A lone tyrosine is the only aromatic residue at this site on TFB5, a subunit of the general transcription and DNA repair factor IIH, here from a Dothideomycetes fungus. It sits on a helix, sharing the site with largely hydrophobic strands and acidic loops.

The target sequence: MPKATPGVLVQCDPSIKAIINKIDAERNDYIIEDIDDETCVVKESKYKELQERLKEELKDTVKEAEESGSD

The starting binder, a nanobody: EVQLVESGGGLVQPGRSLTLSCAASGFTISNRPSGWYRQAPGKQRELVAAIRRDRTYYADSVKGRFTISRDNAKNSIYLQMNSLRPEDTALYYCAIDPGPGSPTFLSPGDGYWGQGTQVTVSS

A model of the two together, with the target as the first chain:
């Protein structure tokens, strides 16, 4: 078992949580703890990478428009 | 109007206990994922404990010694810290999810955060 792994608390809709689970299943062990269908703890060292991959997944379903969905 | 205020930090000897409090105003914490983070000098910020409803998470380094709790009537979360060690010395922050929507990674610049309360464990 991994020990003393720093984590970041993540909250998201169940549909987004499913995408996170899909990403994690690809041998990238992002999730430390699955709290519920809207909440999990993600490795501190990988949360930025997870954010970027999530943005890429969502970008494929949302074309670039006048009002971009992210900051 | 949204504000999180931590309190309860201080200088204590190893083996002693402290209770940290985080009072929220401008929003209701009810079902929001909430947590305590800490950052020691020269170290990365780490999640210490988290709570959502009746489910909790603790980092391995504090499991069995720290307890997170929530009091919805006082709109506050707490961290009971027992058997304190010098390596627990850090600035402790509370962080609370800002509400439903896109994924929130409770990290600096994301979510609601307090200013932090210093805990120093030293003989």
């Amino acid at each position: 078992m991994p020990k003393a792994t720093p984590g970041v608390l993540v909250q998201c809709d169940p549909s987004i949580k499913a995408i996170i689970n899909k990403i994690d299943a690809e041998r990238n062990d992002y999730i430390i703890e699955d709290i519920d269908d809207e909440t999990c703890v993600v490795k501190e060292s990988k949360y930025k990478e997870l954010q970027e991959r999530l943005k890429e997944e969502l970008k494929d379903t949302v074309k670039e428009a006048e009002e971009s969905g992210s900051d | 109007e949204v504000q999180l205020v931590e309190s309860g930090g201080g200088l204590v000897q190893p083996g002693r206990s402290l209770t940290l409090s985080c009072a929220a105003s401008g929003f209701t914490i009810s079902n929001r994922p909430s947590g305590w983070y800490r950052q020691a000098p020269g170290k990365q910020r780490e999640l210490v404990a988290a709570i959502r409803r009746d489910r909790t998470y603790y980092a391995d380094s504090v499991k069995g010694r720290f307890t997170i709790s929530r009091d919805n009537a006082k709109n506050s979360i707490y961290l009971q810290m027992n058997s304190l060690r010098p390596e627990d010395t850090a600035l402790y922050y509370c962080a609370i999810d800002p509400g439903p929507g896109s994924p929130t990674f409770l990290s600096p610049g994301d979510g609601y955060w307090g200013q932090g309360t210093q805990v120093t464990v030293s003989s």

Nothing here has been tested at the bench: structures and binding outcomes alike are computed. Numbering runs sequentially along each chain, not by an antibody scheme, and CDR1 to CDR3 are the nanobody's binding loops.

Q: The starting design has no reliable pose from which to read contacts. What happens with Pro33→Leu in CDR1, plus Thr104→Gly and Phe105→Trp in CDR3?

A: Predicted affinity rises, and this candidate becomes the running best. Trp105 nestles against the target's Val8, Val10, Tyr47, Leu50 and Gln51. Leu33 rests on target Gln11, whose backbone hydrogen-bonds with that of Gly104. The broad indole ring plausibly anchors the loop, though the three substitutions share the credit.

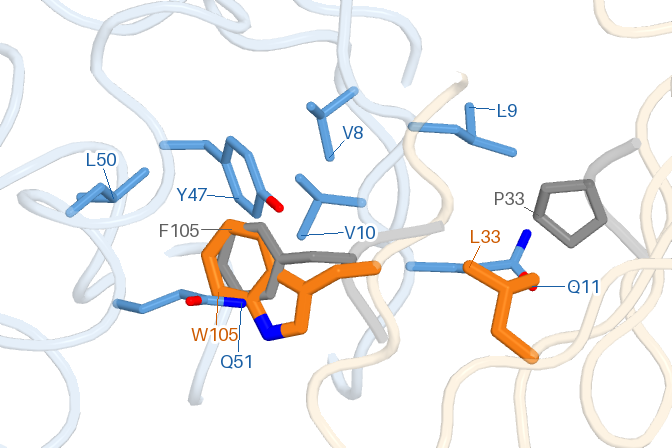
Phe105→Trp and Pro33→Leu, old side chains gray and new ones orange, with target residues including Val8, Gln11 and Tyr47 in blue. Here and below, any dashes link polar atoms that lie close in one sampled model; the text follows the consensus of the predictions, so the two can differ.

Q: Binder Pro103 lies against target Cys12 and Ile16. What if Pro103→Ile joins two reversions, Gly104→Thr at the backbone bond and Trp105→Phe at the hydrophobic patch?

A: Predicted affinity falls. The binder no longer settles into a dependable pose, perhaps because much of the previous change is undone.

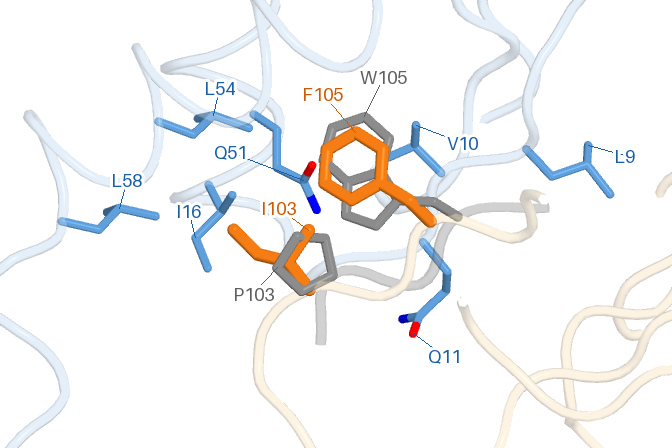
Trp105→Phe and Pro103→Ile near target Val10, Ile16 and Leu54.

Q: In CDR2, Arg52 touches target Gln11 and forms a salt bridge with Asp13. In CDR3, Ser107 meets target Val8 and Tyr47, while Asp110 bonds to Tyr47 and Lys48. How do Arg52→His, Ser107→Ile and Asp110→Leu fare?

A: Predicted affinity falls sharply, and no trustworthy pose emerges. Giving up both salt-bridging side chains together may be responsible.

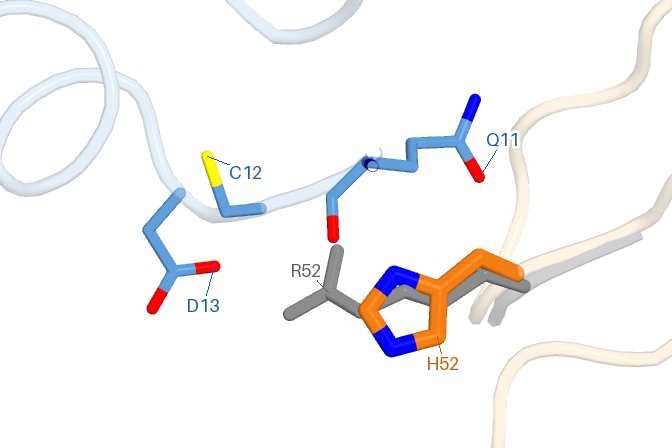
Arg52→His, overlaid on the earlier pose, beside target Gln11, Cys12 and Asp13.

Q: CDR3's Ser102 grazes target Cys12, Asp13 and Ile16, while Pro103 sits against Cys12 and Ile16. What comes of Ser102→Pro with Pro103→Val?

A: Predicted affinity rises, and both substitutions enter the running best. Val103 keeps the same partners, and Pro102 makes only glancing contact. Binder Arg52 trades its Asp13 salt bridge for a hydrogen bond to target Gln11. Moving the rigid proline may give the loop a better-fitting shape.

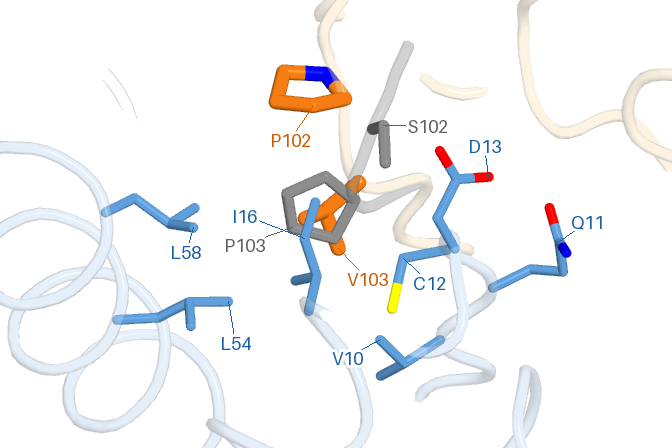
Pro103→Val and Ser102→Pro beside target Cys12, Asp13 and Ile16.

Q: Binder Leu33 now covers target Leu9 and Gln11, the Gly109 backbone bonds to target Glu44, and Asp110 bonds to Tyr47. What about Leu33→Lys, Gly109→Phe and Asp110→Ser?

A: There is a large fall in predicted affinity, with no reliable placement. A charge beside the greasy Leu9, or bulk where the loop meets Glu44, could be to blame.

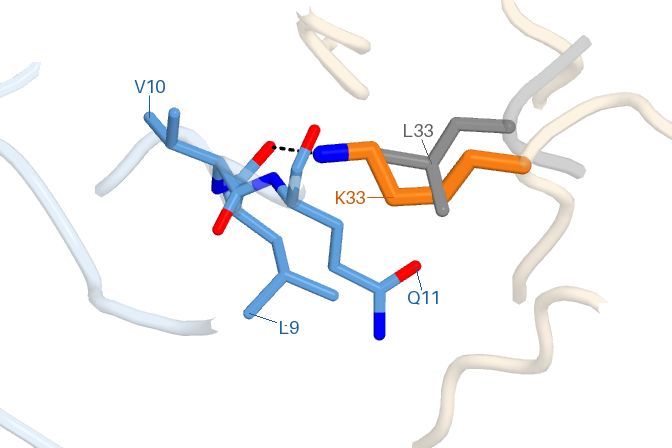
Leu33→Lys with target Leu9, Val10 and Gln11.

Q: Suppose Leu33→Tyr alters that same Leu9 and Gln11 contact, Val103→Pro the contact with target Cys12 and Ile16, and Gly104→Thr the backbone partner of Gln11. What follows?

A: Predicted affinity falls steeply, and the pose becomes uncertain. Pro103 has already been compatible with a clear pose, so suspicion leans toward the tyrosine or threonine.

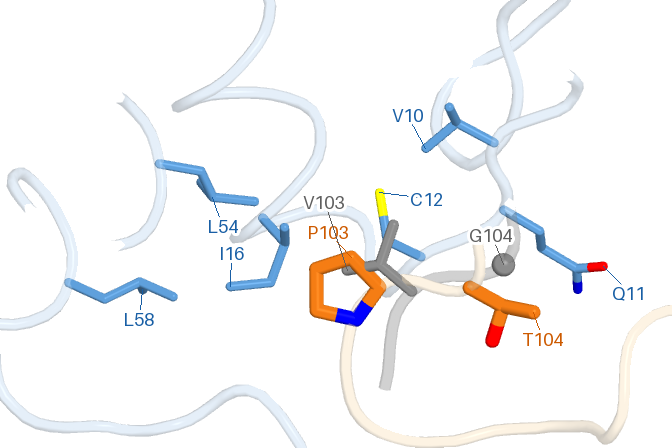
Val103→Pro and Gly104→Thr near target Gln11, Cys12 and Ile16.

Q: Binder residues 102 to 104 run past target Gln11, Cys12 and Ile16. How does this stretch take Pro102→Ser, Val103→Ile and Gly104→Thr?

A: Predicted affinity falls a long way. Without a credible pose there are no contacts to interpret, although replacing both proline and glycine probably changes the loop's preferred shape.

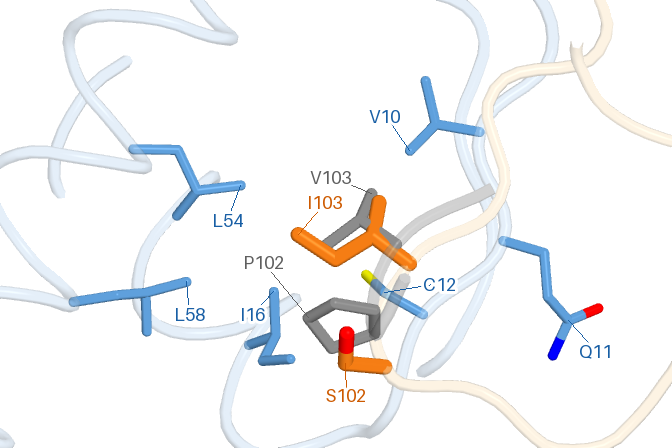
Val103→Ile and Pro102→Ser near target Cys12, Ile16 and Leu54.

Q: CDR2's Arg55 touches target Gln11 and pairs with Asp36 and Glu38, and Tyr57 lies on Leu9 and Ile35. CDR3's Leu106 bonds backbone to backbone with Leu9. What do Arg55→Tyr, Tyr57→Val and Leu106→Thr do?

A: They bring a large fall in predicted affinity. Tyr55 hydrogen-bonds to target Asp36 and Thr39, Val57 reaches only Ile35, and Thr106 keeps the backbone bond while adding another to Leu9. Neutral hydrogen bonds seem a poor exchange for charge pairing and hydrophobic cover.

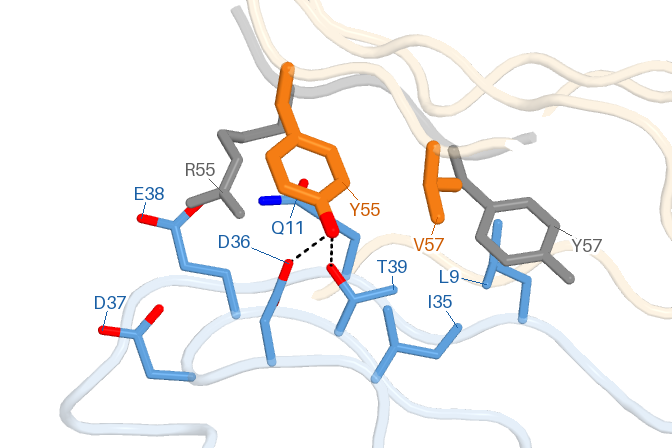
Arg55→Tyr and Tyr57→Val with target Leu9, Ile35, Asp36 and Glu38.

Q: CDR2's Arg53 forms a salt bridge with target Asp13, and Gly104 holds the Gln11 backbone. Where do Arg53→Asn and Gly104→Leu lead?

A: Predicted affinity falls. Leu104 preserves the backbone bond, but Asn53 finds no lasting partner and binder Arg55 leaves Gln11. The missing salt bridge is a likely cost, apparently not repaid by a new bond from binder Tyr37 to the backbone of target Gly7.

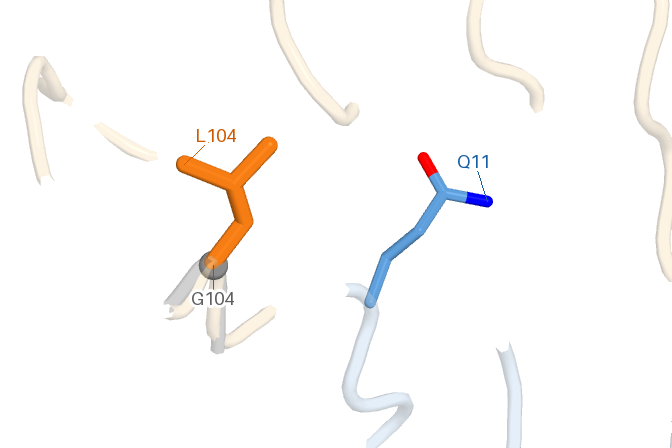
Gly104→Leu beside target Gln11.

Q: Gly104 pairs with target Gln11, Trp105 spans the patch from Val8 to Leu54, and Asp110 bonds to Tyr47. What is the effect of Gly104→His, Trp105→Tyr and Asp110→Leu?

A: Predicted affinity holds roughly level, and the running best stays. His104 keeps the backbone bond, Tyr105 covers the patch except for Leu50 and Leu54, and Leu110 leans on Tyr47, while some packing elsewhere is lost. Glycine therefore appears dispensable at 104, at least in this combination.

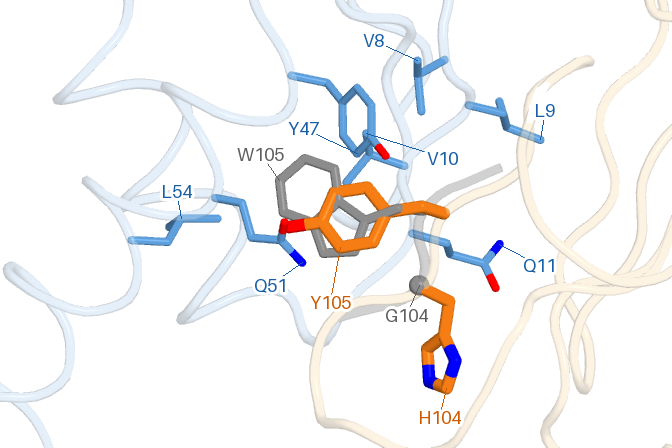
Trp105→Tyr and Gly104→His with target Val8, Val10, Gln11 and Tyr47.

Q: Binder Gly104 and Leu106 grip target Gln11 and Leu9 through backbone atoms. How does a candidate with Gly104→Ala and Leu106→Gly compare?

A: Its predicted affinity falls sharply. Both backbone bonds survive and Ser107 gains a bond to target Tyr47, but Leu33's packing and Arg52's hydrogen bond at Gln11 disappear. Glycine is a poor strand former, so it may loosen the pairing at 106.

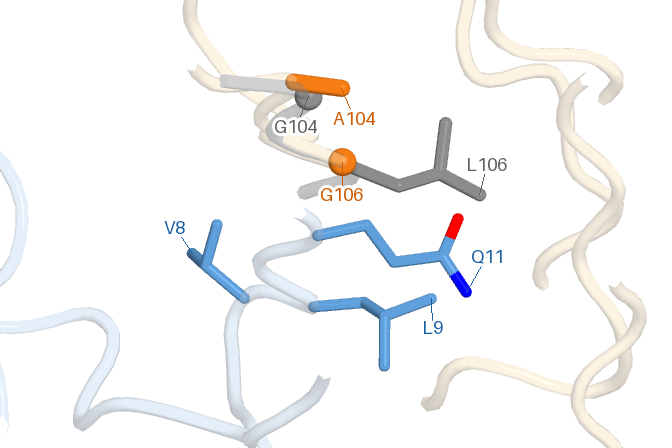
Gly104→Ala and Leu106→Gly along target Val8, Leu9 and Gln11.

Q: Val103 contacts target Cys12 and Ile16, Ser107 touches Val8 and Tyr47 and bonds to Glu44, and Pro108 rests on Glu44. What about Val103→Pro, Ser107→Arg and Pro108→Ser?

A: Predicted affinity falls, even though Arg107 makes a salt bridge with Glu44. Pro103 swaps Ile16 for target Leu54, leaving Ile16 to Pro102, and Ser108 only brushes Glu44. The altered packing may outweigh the new charge pair.

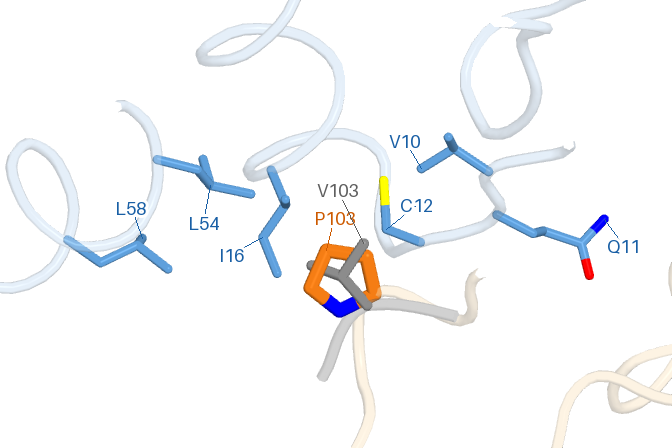
Val103→Pro among target Cys12, Ile16 and Leu54.

Q: With Val103 on target Cys12 and Ile16, and the Gly109 backbone bonded to Glu44, what do Val103→Tyr and Gly109→Arg bring?

A: A steep fall in predicted affinity. Tyr103 extends to target Leu54 and Arg109 pairs with Glu44, but the backbone bond at 109 goes, as does Arg52's bond to Gln11. Accommodating the larger side chains may disturb the fit.

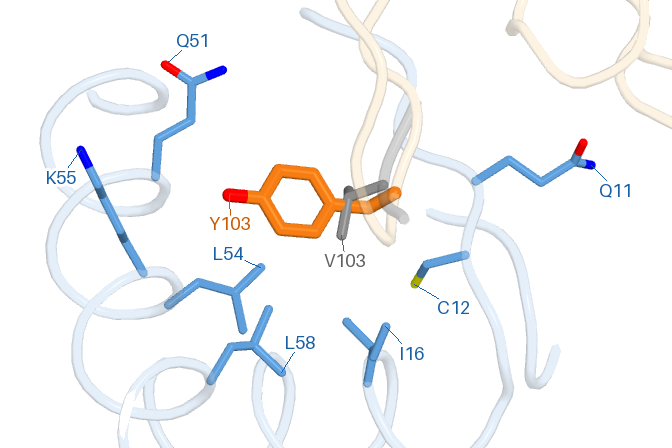
Val103→Tyr with target Cys12, Ile16 and Leu54.

Q: CDR3's Pro100 has no persistent target contact, Ser107 meets Val8, Tyr47 and Glu44, and Gly109 also bonds to Glu44. How do Pro100→Ala, Ser107→Thr and Gly109→Ser turn out?

A: Predicted affinity rises, giving a new running best. Thr107 stays on Val8 and Tyr47 but releases Glu44, which Ser109 hydrogen-bonds, and Ala100 remains uninvolved. Threonine's methyl group may improve the fit, but the contacts do not clearly explain the gain.

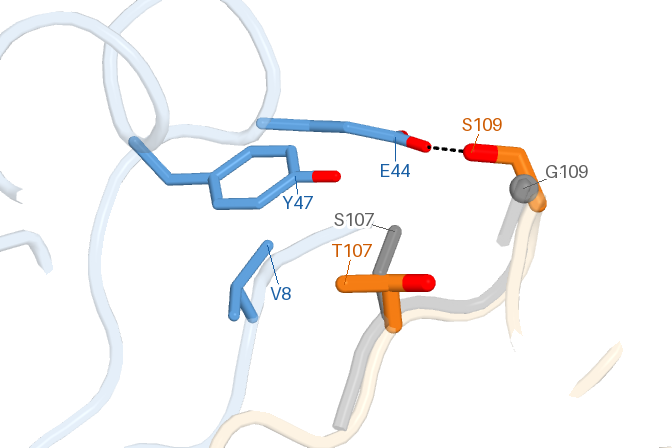
Ser107→Thr and Gly109→Ser with target Val8, Glu44 and Tyr47.

Q: Gly104 bonds to target Gln11, Trp105 occupies the patch around Tyr47, and Ser109 bonds to Glu44. What if they revert, through Gly104→Thr, Trp105→Phe and Ser109→Gly?

A: Predicted affinity falls heavily, and the binder shifts. Thr104 retains the backbone bond and Phe105 even adds target Val42 and Leu54, but Gly109 loses touch. CDR2 also sheds contacts with Gln11 and Leu9, suggesting that the new placement suits that loop less well.

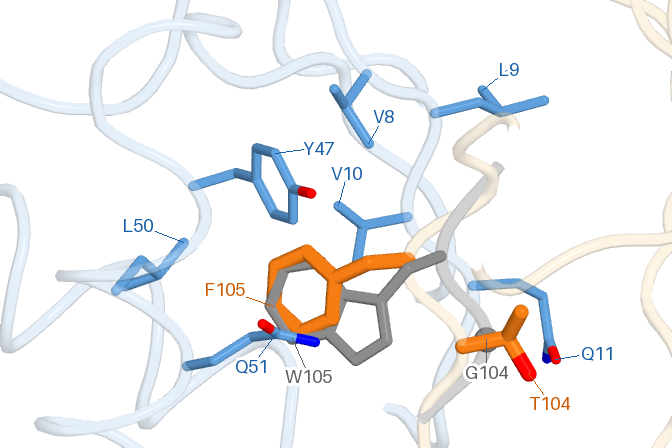
Trp105→Phe and Gly104→Thr with target Val10, Gln11, Tyr47 and Leu50.

Q: CDR2's Ala50 just skims target Leu9, and Pro108 lies against Glu44. What results from Ala50→Arg and Pro108→Val?

A: Predicted affinity falls by a wide margin. Arg50 reaches target Leu9, Gln11 and Thr39, but binder Arg55 comes off Gln11, Tyr57 comes off Leu9, and Val108 has no stable partner. The long arginine may displace its neighbours, though losing the proline could matter too.

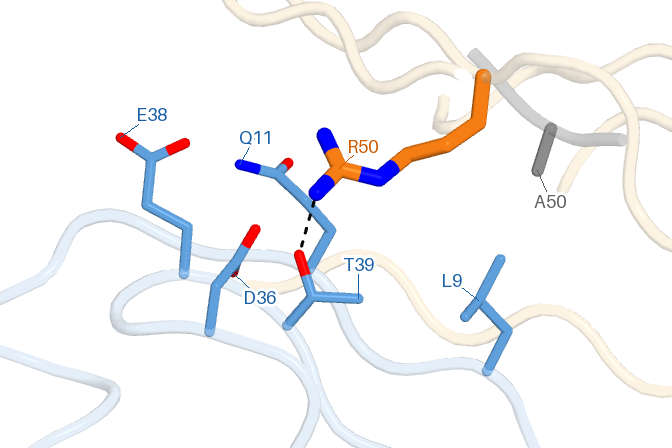
Ala50→Arg beside target Leu9, Gln11 and Thr39.

The best design overall is the fourteenth candidate: EVQLVESGGGLVQPGRSLTLSCAASGFTISNRLSGWYRQAPGKQRELVAAIRRDRTYYADSVKGRFTISRDNAKNSIYLQMNSLRPEDTALYYCAIDPGAGPVGWLTPSDGYWGQGTQVTVSS

It carries Pro33→Leu, Pro100→Ala, Ser102→Pro, Pro103→Val, Thr104→Gly, Phe105→Trp, Ser107→Thr and Gly109→Ser. Its predicted affinity is far above that of the start, and its interface is modelled with moderate confidence.

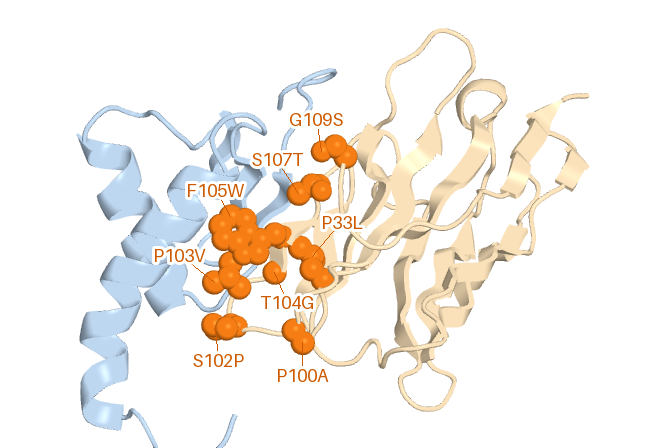
The final complex, target pale blue and binder pale orange, with side chains that differ from the start as orange spheres.

The predictions favor a binder whose CDR3 pairs with the target's strand, using the backbone at 104 and 106 to hold Gln11 and Leu9. Between them belongs a large aromatic at 105, tryptophan or possibly tyrosine, facing target Val8, Val10 and Tyr47. Binder Val103 covers Cys12 and Ile16, while Leu33, Tyr57 and framework Leu47 gather around target Leu9.

Around that core, they favor CDR2 arginines: Arg52 for target Gln11, Arg53 for Asp13, and Arg55 for the acidic run from Asp36 to Glu38. The compact Thr107, Pro108 and Ser109 suit the surface around target Tyr47 and Glu44.

Because substitutions always come in groups, the cautions are tentative. The predictions lean against threonine at 104, glycine at 106, bulk at 50 or 109, and removal of Leu33, Pro108 or those arginines. An added contact tends not to raise predicted affinity when existing ones are lost in the exchange.